# Substitutions in a minibinder against chorismate mutase

The binder covered a mostly helical surface of chorismate mutase, where nonpolar side chains lay among charged and polar ones. The 93-residue minibinder met it with two helices, its second and third, and the loop between them.

Target sequence: MDVINTLQPADCAGMQDIRSEIDRLDQAVIKLLGKRFQYVLAASKFKTSATSVRAPERFQAMLATRRHWAEKEGLNADAIEKMYSDLVNHFIAEEMKHWAAAQTDT

Starting binder: SNLANASPEELARIEELKAELTALQAELKELAAELVEESGGKYKKMQEFFNEYVDLSSEGMKEEDITIPVLERDVKIIKYFIEIAKEQIAKLR

Backbone model:
């Protein structure tokens, strides 16, 4: 993914520059989250049971890797874990809604 | 987190989540049964899936998976299943 910053942090002349660069980063983050969501929706056709959907061991392992990645970026691991937990649980619920709608096409 | 190592605050939160989850699980099973009856049986696969999820998130839950993040996930997902069932029942009436 292309980083779309036009000014490095040290080169910002004031808060307008700072806010503009943060806005660019946040837009890129949201774009990536949208892409992630499309893969979550696509996964529904491969999930054939509640066991495969619930998968608590995979969920906990996923949170552990996000904590590790957060630490590498200098971010608070607890904060990032919470963010991903909330996000992923929302995406899974939306995936299940999509799956449930497909079951009613009989 | 391991229940043996949980703080009093964590234990209280876990018990709160378990109580909420139990109530939601009962509600989902009732709605799923109502949906199947109201639809003349069209939603049986959905009922089976919801009941399986309820079982896995209650009697089928491994002790090592009784953690706040996993319980919060189950609560959120079952709330969405309930919303889905209610929406479909409303469409039949």
């Amino acid at each position: 993914m292309d980083v779309i910053n036009t000014l490095q942090p040290a080169d910002c002349a004031g808060m307008q520059d700072i806010r503009s660069e943060i806005d660019r980063l946040d837009q890129a983050v949201i774009k990536l989250l949208g892409k992630r969501f499309q893969y979550v929706l696509a996964a529904s056709k491969f999930k054939t049971s509640a066991t495969s959907v619930r998968a608590p061991e995979r969920f906990q392992a996923m949170l552990a890797t996000r904590r590790h990645w957060a630490e590498k970026e200098g971010l608070n691991a607890d904060a990032i874990e919470k963010m991903y937990s909330d996000l992923v649980n929302h995406f899974i619920a939306e995936e299940m809604k999509h799956w449930a709608a497909a079951q009613t096409d009989t | 987190s391991n229940l043996a190592n949980a703080s009093p605050e964590e234990l209280a939160r876990i018990e709160e989540l378990k109580a909420e989850l139990t109530a939601l699980q009962a509600e989902l099973k009732e709605l799923a049964a109502e949906l199947v009856e109201e639809s003349g049986g069209k939603y049986k696969k959905m009922q089976e899936f919801f009941n399986e999820y309820v079982d896995l998130s209650s009697e089928g839950m491994k002790e090592e998976d009784i953690t706040i993040p996993v319980l919060e996930r189950d609560v959120k997902i079952i709330k969405y299943f309930i919303e889905i069932a209610k929406e479909q029942i409303a469409k039949l009436r």

All structures and effects on binding were computed, not measured. Each mutant was made from the best design so far, called the parent, and compared with it.

## R to W at position 73

Binder R73, in the third helix, hydrogen-bonded to the target's N89 and the backbone of V53 and R54, and lay against F59. R to W at position 73 was predicted to make no real difference, so the parent stayed.

Tryptophan gave up those hydrogen bonds and rested against target A55, P56, F59 and I92. Added nonpolar contact may have offset the polar loss.

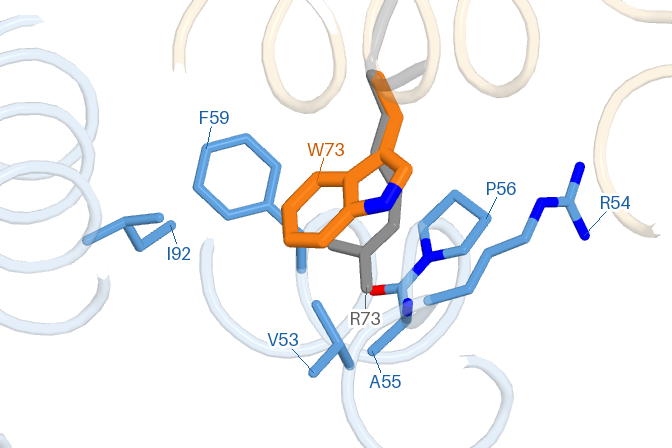
R to W at position 73 near target V53, R54, P56, F59 and I92, with the old side chain gray, the new one orange and target residues blue. Throughout, dashed lines are the polar contacts of just the one model drawn; the text goes by what most predictions agree on, which may be fewer bonds.

## Y to T at position 43

Binder Y43, in the second helix, leaned on target T104. With Y to T at position 43, the computed outcome was essentially no change, and the parent was retained.

Threonine only grazed T104, which gained a hydrogen bond from binder Q88. Either the ring contributed little or that bond compensated.

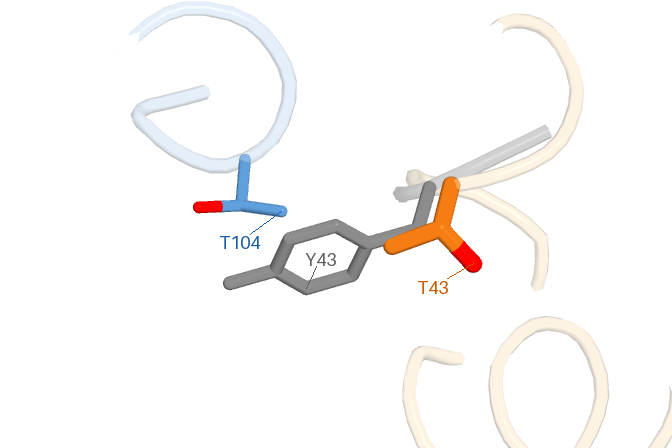
Y to T at position 43, with target T104.

## L to H at position 56

Binder L56, also in the second helix, touched target A50 and T51 and made a backbone hydrogen bond with R54. Relative to the parent, L to H at position 56 greatly weakened the predicted association.

The mutant could not be placed reliably on the target. A rigid, polar ring may have fitted poorly where leucine had lain.

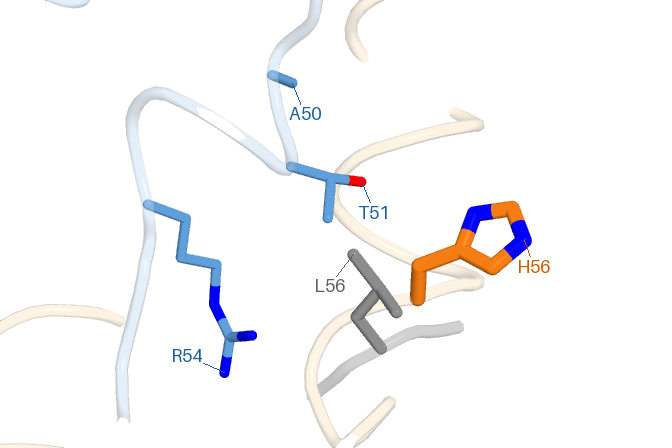
L to H at position 56, with target A50, T51 and R54.

## Y to H at position 53

One turn earlier, binder Y53 rested against target A50 and R54. As a result of Y to H at position 53, much predicted affinity was lost.

No dependable bound structure emerged. Histidine is smaller and more polar, and possibly could not cover the alanine and the arginine's long side chain as tyrosine had.

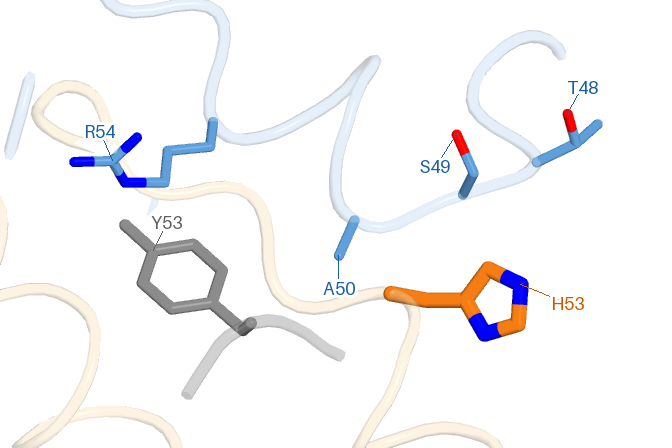
Y to H at position 53, overlaid on the parent's pose, with target T48, S49, A50 and R54.

## R to Q at position 73

The parent's R73 still reached the target's F59, N89 and the backbone of V53 and R54. With R to Q at position 73 in place, modelled binding was stronger, and this mutant became the parent.

Glutamine lost the backbone bonds but kept F59, and both lay against N89 and hydrogen-bonded to it. Binder E52 gained a bond to the target's A50 backbone, and binder T67 one to Q60. A neutral amide may have suited this partly nonpolar site while removing a positive charge near target R54, although charge alone could not explain why tryptophan had brought no gain.

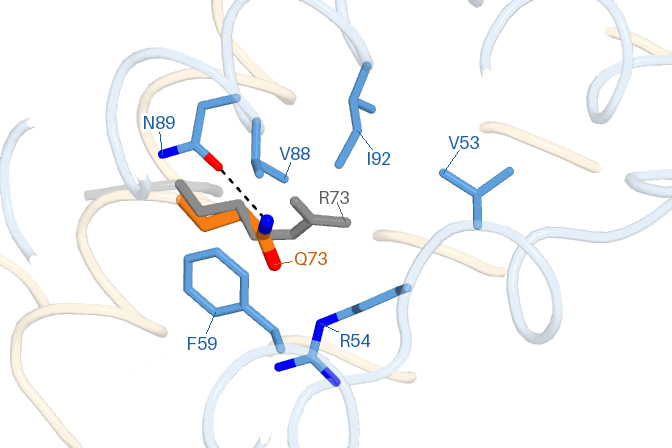
R to Q at position 73, with target V53, R54, F59, V88, N89 and I92.

## L to V at position 56

Binder L56 contacted target A50, T51 and R54. The prediction for L to V at position 56 was that binding would be compromised.

Valine touched only R54. It is shorter than leucine and less comfortable in a helix. Together with the histidine result, this suggested a need for both reach and nonpolar character.

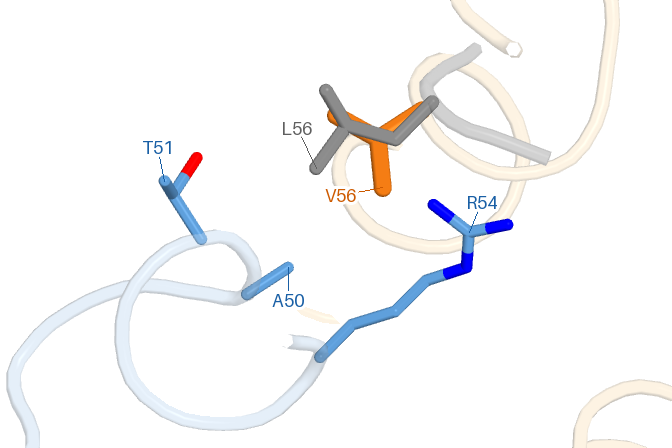
L to V at position 56, with target A50, T51 and R54.

## S to R at position 1

Binder S1, at the start of the chain, had no lasting contact with the target. For S to R at position 1, the computed call was no appreciable difference, and the parent stayed.

Arginine found no steady partner either, probably being too far from the interface to matter.

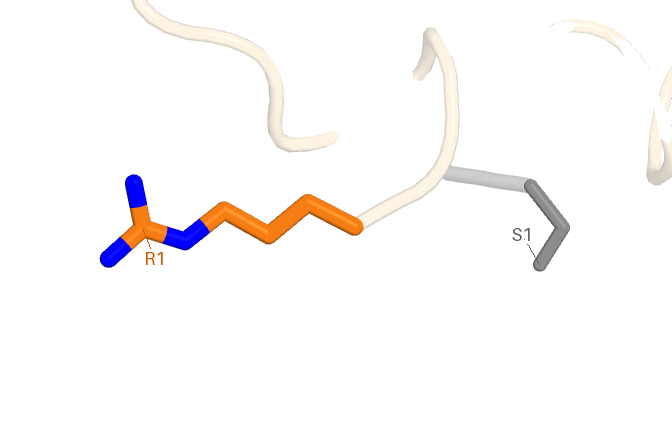
S to R at position 1, with no target residue near enough to draw.

## Q to N at position 73

Binder Q73 lay against target F59 and N89 and hydrogen-bonded to the latter. Q to N at position 73 shortened it by one carbon, and the predicted outcome was a steep decline.

Asparagine kept F59 and the hydrogen bond but no longer nestled against N89. Binder D65 and T67 lost their bonds to target Q60, while new contacts appeared elsewhere. The shorter amide may have shifted the binder's seating, though the contacts only partly explained so large a drop.

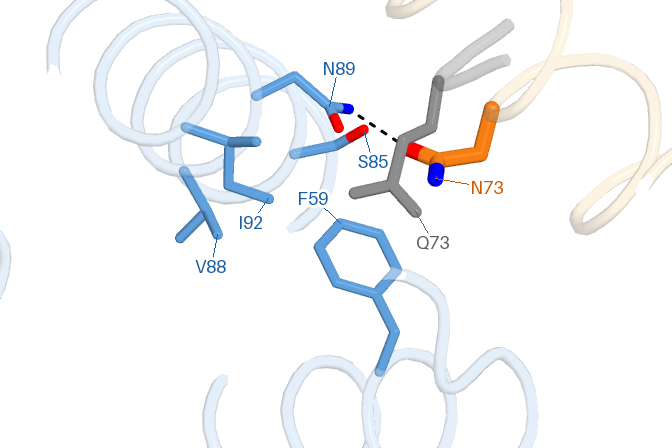
Q to N at position 73, with target F59, S85, V88, N89 and I92.

## Y to W at position 43

Binder Y43 sat against target T104. Relative to the parent, Y to W at position 43 weakened the modelled association.

Tryptophan still touched T104, and binder E52 gained a hydrogen bond to target T51, so the contacts did not explain the loss. Since threonine had been tolerated, excess bulk was a possible cause.

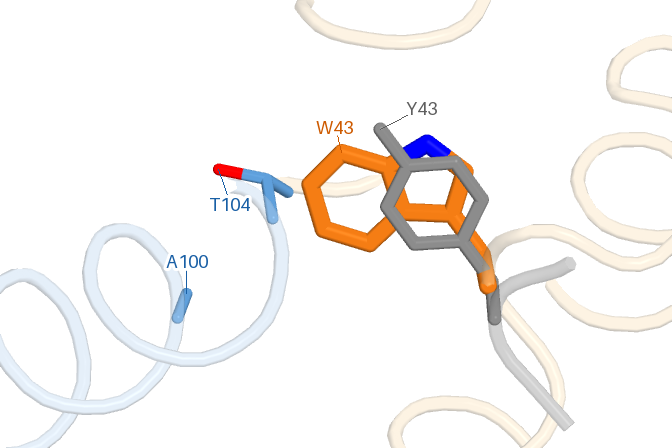
Y to W at position 43, with target A100 and T104.

## E to S at position 64

Binder E64, in the connecting loop, only brushed target Q60. After E to S at position 64, predicted affinity was neither gained nor lost, and the parent was kept.

Serine made no persistent contact, and a few contacts around target R54 and P56 changed. The glutamate had apparently contributed little.

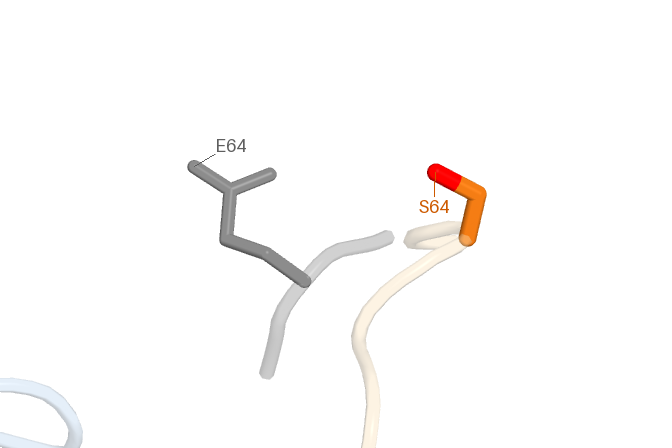
E to S at position 64, with no target residue near enough to draw.

## D to N at position 74

Binder D74, in the third helix, formed a salt bridge with target R54. With D to N at position 74 in place, computed binding was far weaker than the parent's.

Asparagine hardly reached R54, and binder D65 lost its bond to target Q60. Because asparagine is nearly the same shape as aspartate, the missing charge was the likely cause.

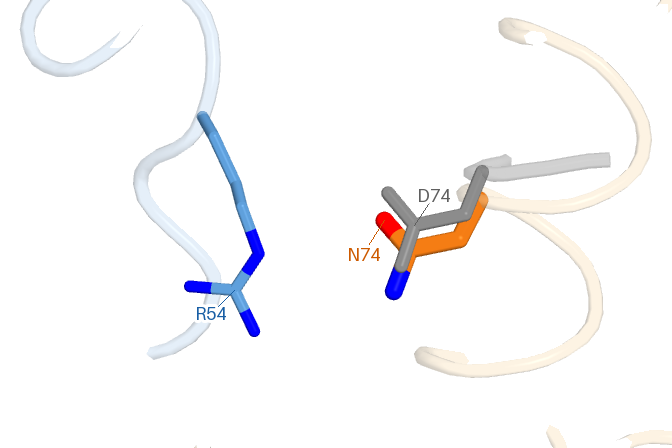
D to N at position 74, with target R54.

## D to Q at position 74

Starting again from the salt bridge between binder D74 and target R54, D to Q at position 74 was predicted to compromise binding severely.

The complex could not be modelled with confidence. Extra length apparently did not make up for the charge.

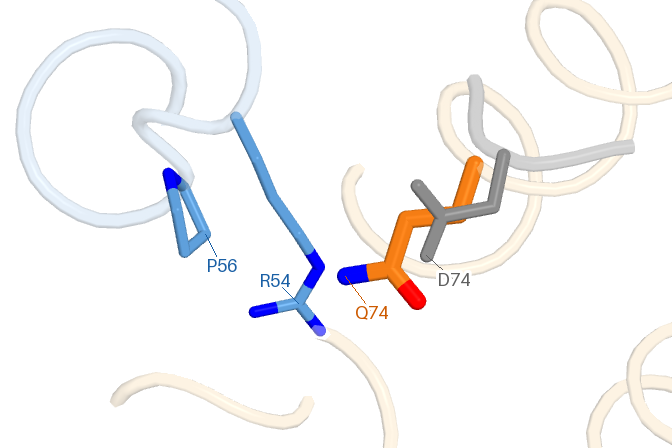
D to Q at position 74, with target R54 and P56.

## D to T at position 74

The same binder aspartate, paired with target R54, was changed by D to T at position 74. The computed call was much worse.

Threonine did hydrogen-bond to R54, but binder L56 lost its backbone bond with that residue. Every neutral replacement tried had fared badly, suggesting that a hydrogen bond could not stand in for the ion pair.

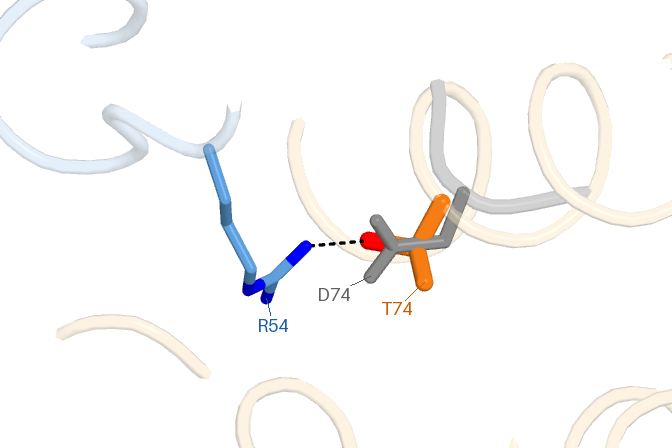
D to T at position 74, with target R54.

## F to P at position 49

Binder F49, in the second helix, fitted among target S49, A50, V53, M96 and W99. For F to P at position 49, the modelled outcome was a sharp decline.

No trustworthy pose was found. Proline removed a large nonpolar ring and probably disrupted the helix too, and this mutant could not separate those effects.

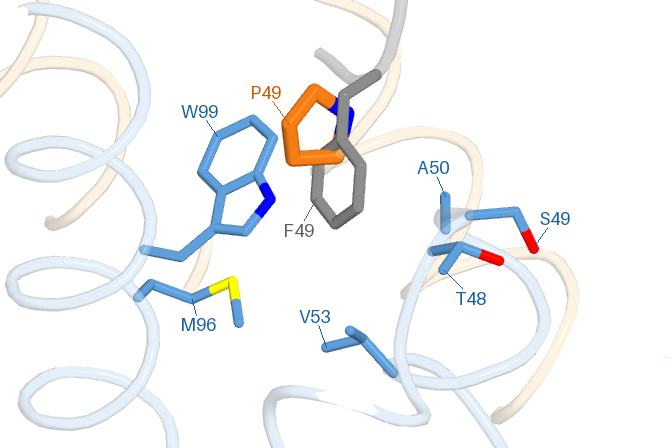
F to P at position 49, overlaid on the parent's pose, with target S49, A50, V53, M96 and W99.

## E to D at position 72

Binder E72, in the third helix, made a salt bridge with target K82. E to D at position 72 left the predicted association about the same, so the parent remained.

The shorter aspartate lost that bridge and sat near the like charge of target D86. The bridge had perhaps been worth little, as is common for ion pairs exposed to water.

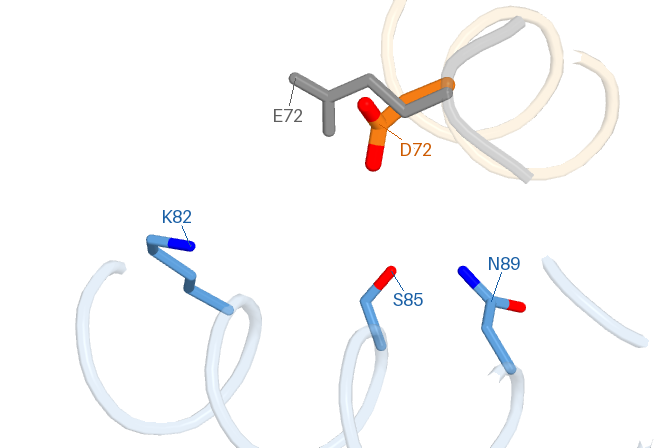
E to D at position 72, with target K82, S85 and N89.

## K to F at position 76

One turn further on, binder K76 lay against target N89. As a result of K to F at position 76, predicted affinity was gained, and this mutant became the parent.

Phenylalanine contacted both N89 and H90. Elsewhere, binder K42 met target D105, binder E52 hydrogen-bonded to target T51, and binder L56 settled against target R54. The ring probably covered this patch better than a flexible, charged lysine.

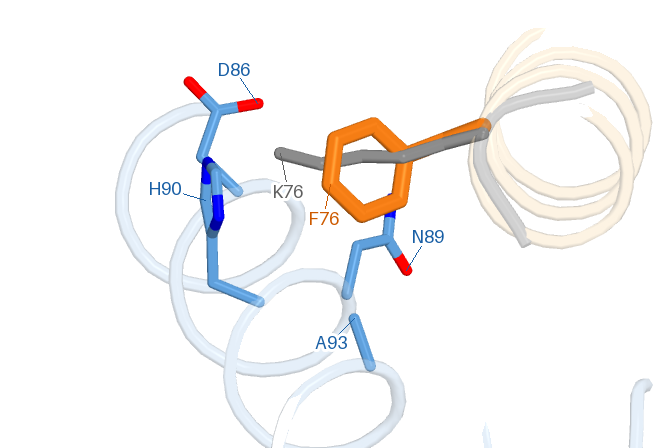
K to F at position 76, with target D86, N89, H90 and A93.

## Y to F at position 43

Binder Y43 still touched target T104. With Y to F at position 43 in place, modelled binding was about the same, and the parent was kept.

Phenylalanine had no steady target contact. As with threonine, loosening the hold on T104 seemed to cost little.

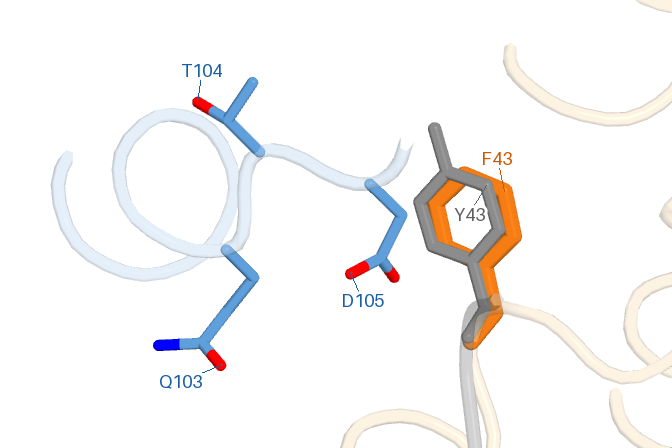
Y to F at position 43, with target Q103, T104 and D105.

## The resulting design

The best design carried R to Q at position 73 and K to F at position 76. It was predicted to bind far better than the starting design, with a confidently modelled interface.

Final binder: SNLANASPEELARIEELKAELTALQAELKELAAELVEESGGKYKKMQEFFNEYVDLSSEGMKEEDITIPVLEQDVFIIKYFIEIAKEQIAKLR

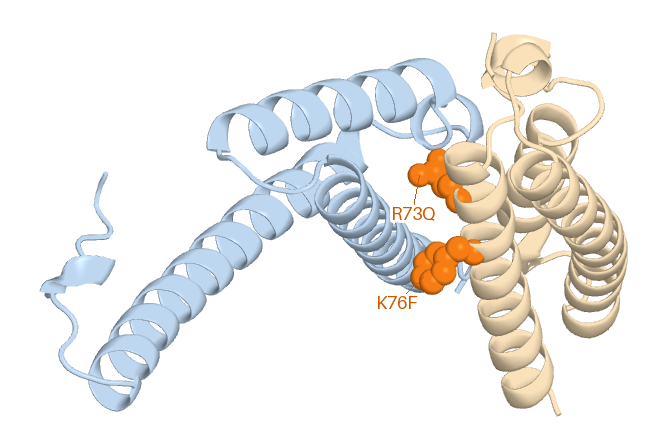
The final complex, with the target pale blue, the binder pale orange and the side chains that differ from the start as orange spheres.

## What this target wants from a binder

The predictions favored a negative charge at binder position 74, paired with target R54. Around the target's A50 and R54, they favored tyrosine at binder position 53 and leucine at 56, with F49 reaching across to target V53, M96 and W99. In the binder's third helix, they favored glutamine at 73 against target F59 and N89, and phenylalanine at 76 over target N89 and H90. Binder M46, I77, Y80, F81 and I84 added nonpolar contact along the target's helix from I92 to A100, but were never varied.

Binder positions 1, 64 and 72 tolerated the substitutions tried, and 43 tolerated smaller residues. The changes to avoid, by these predictions, were a neutral residue at 74, histidine at 53 or 56, valine at 56, asparagine at 73, proline at 49 and tryptophan at 43.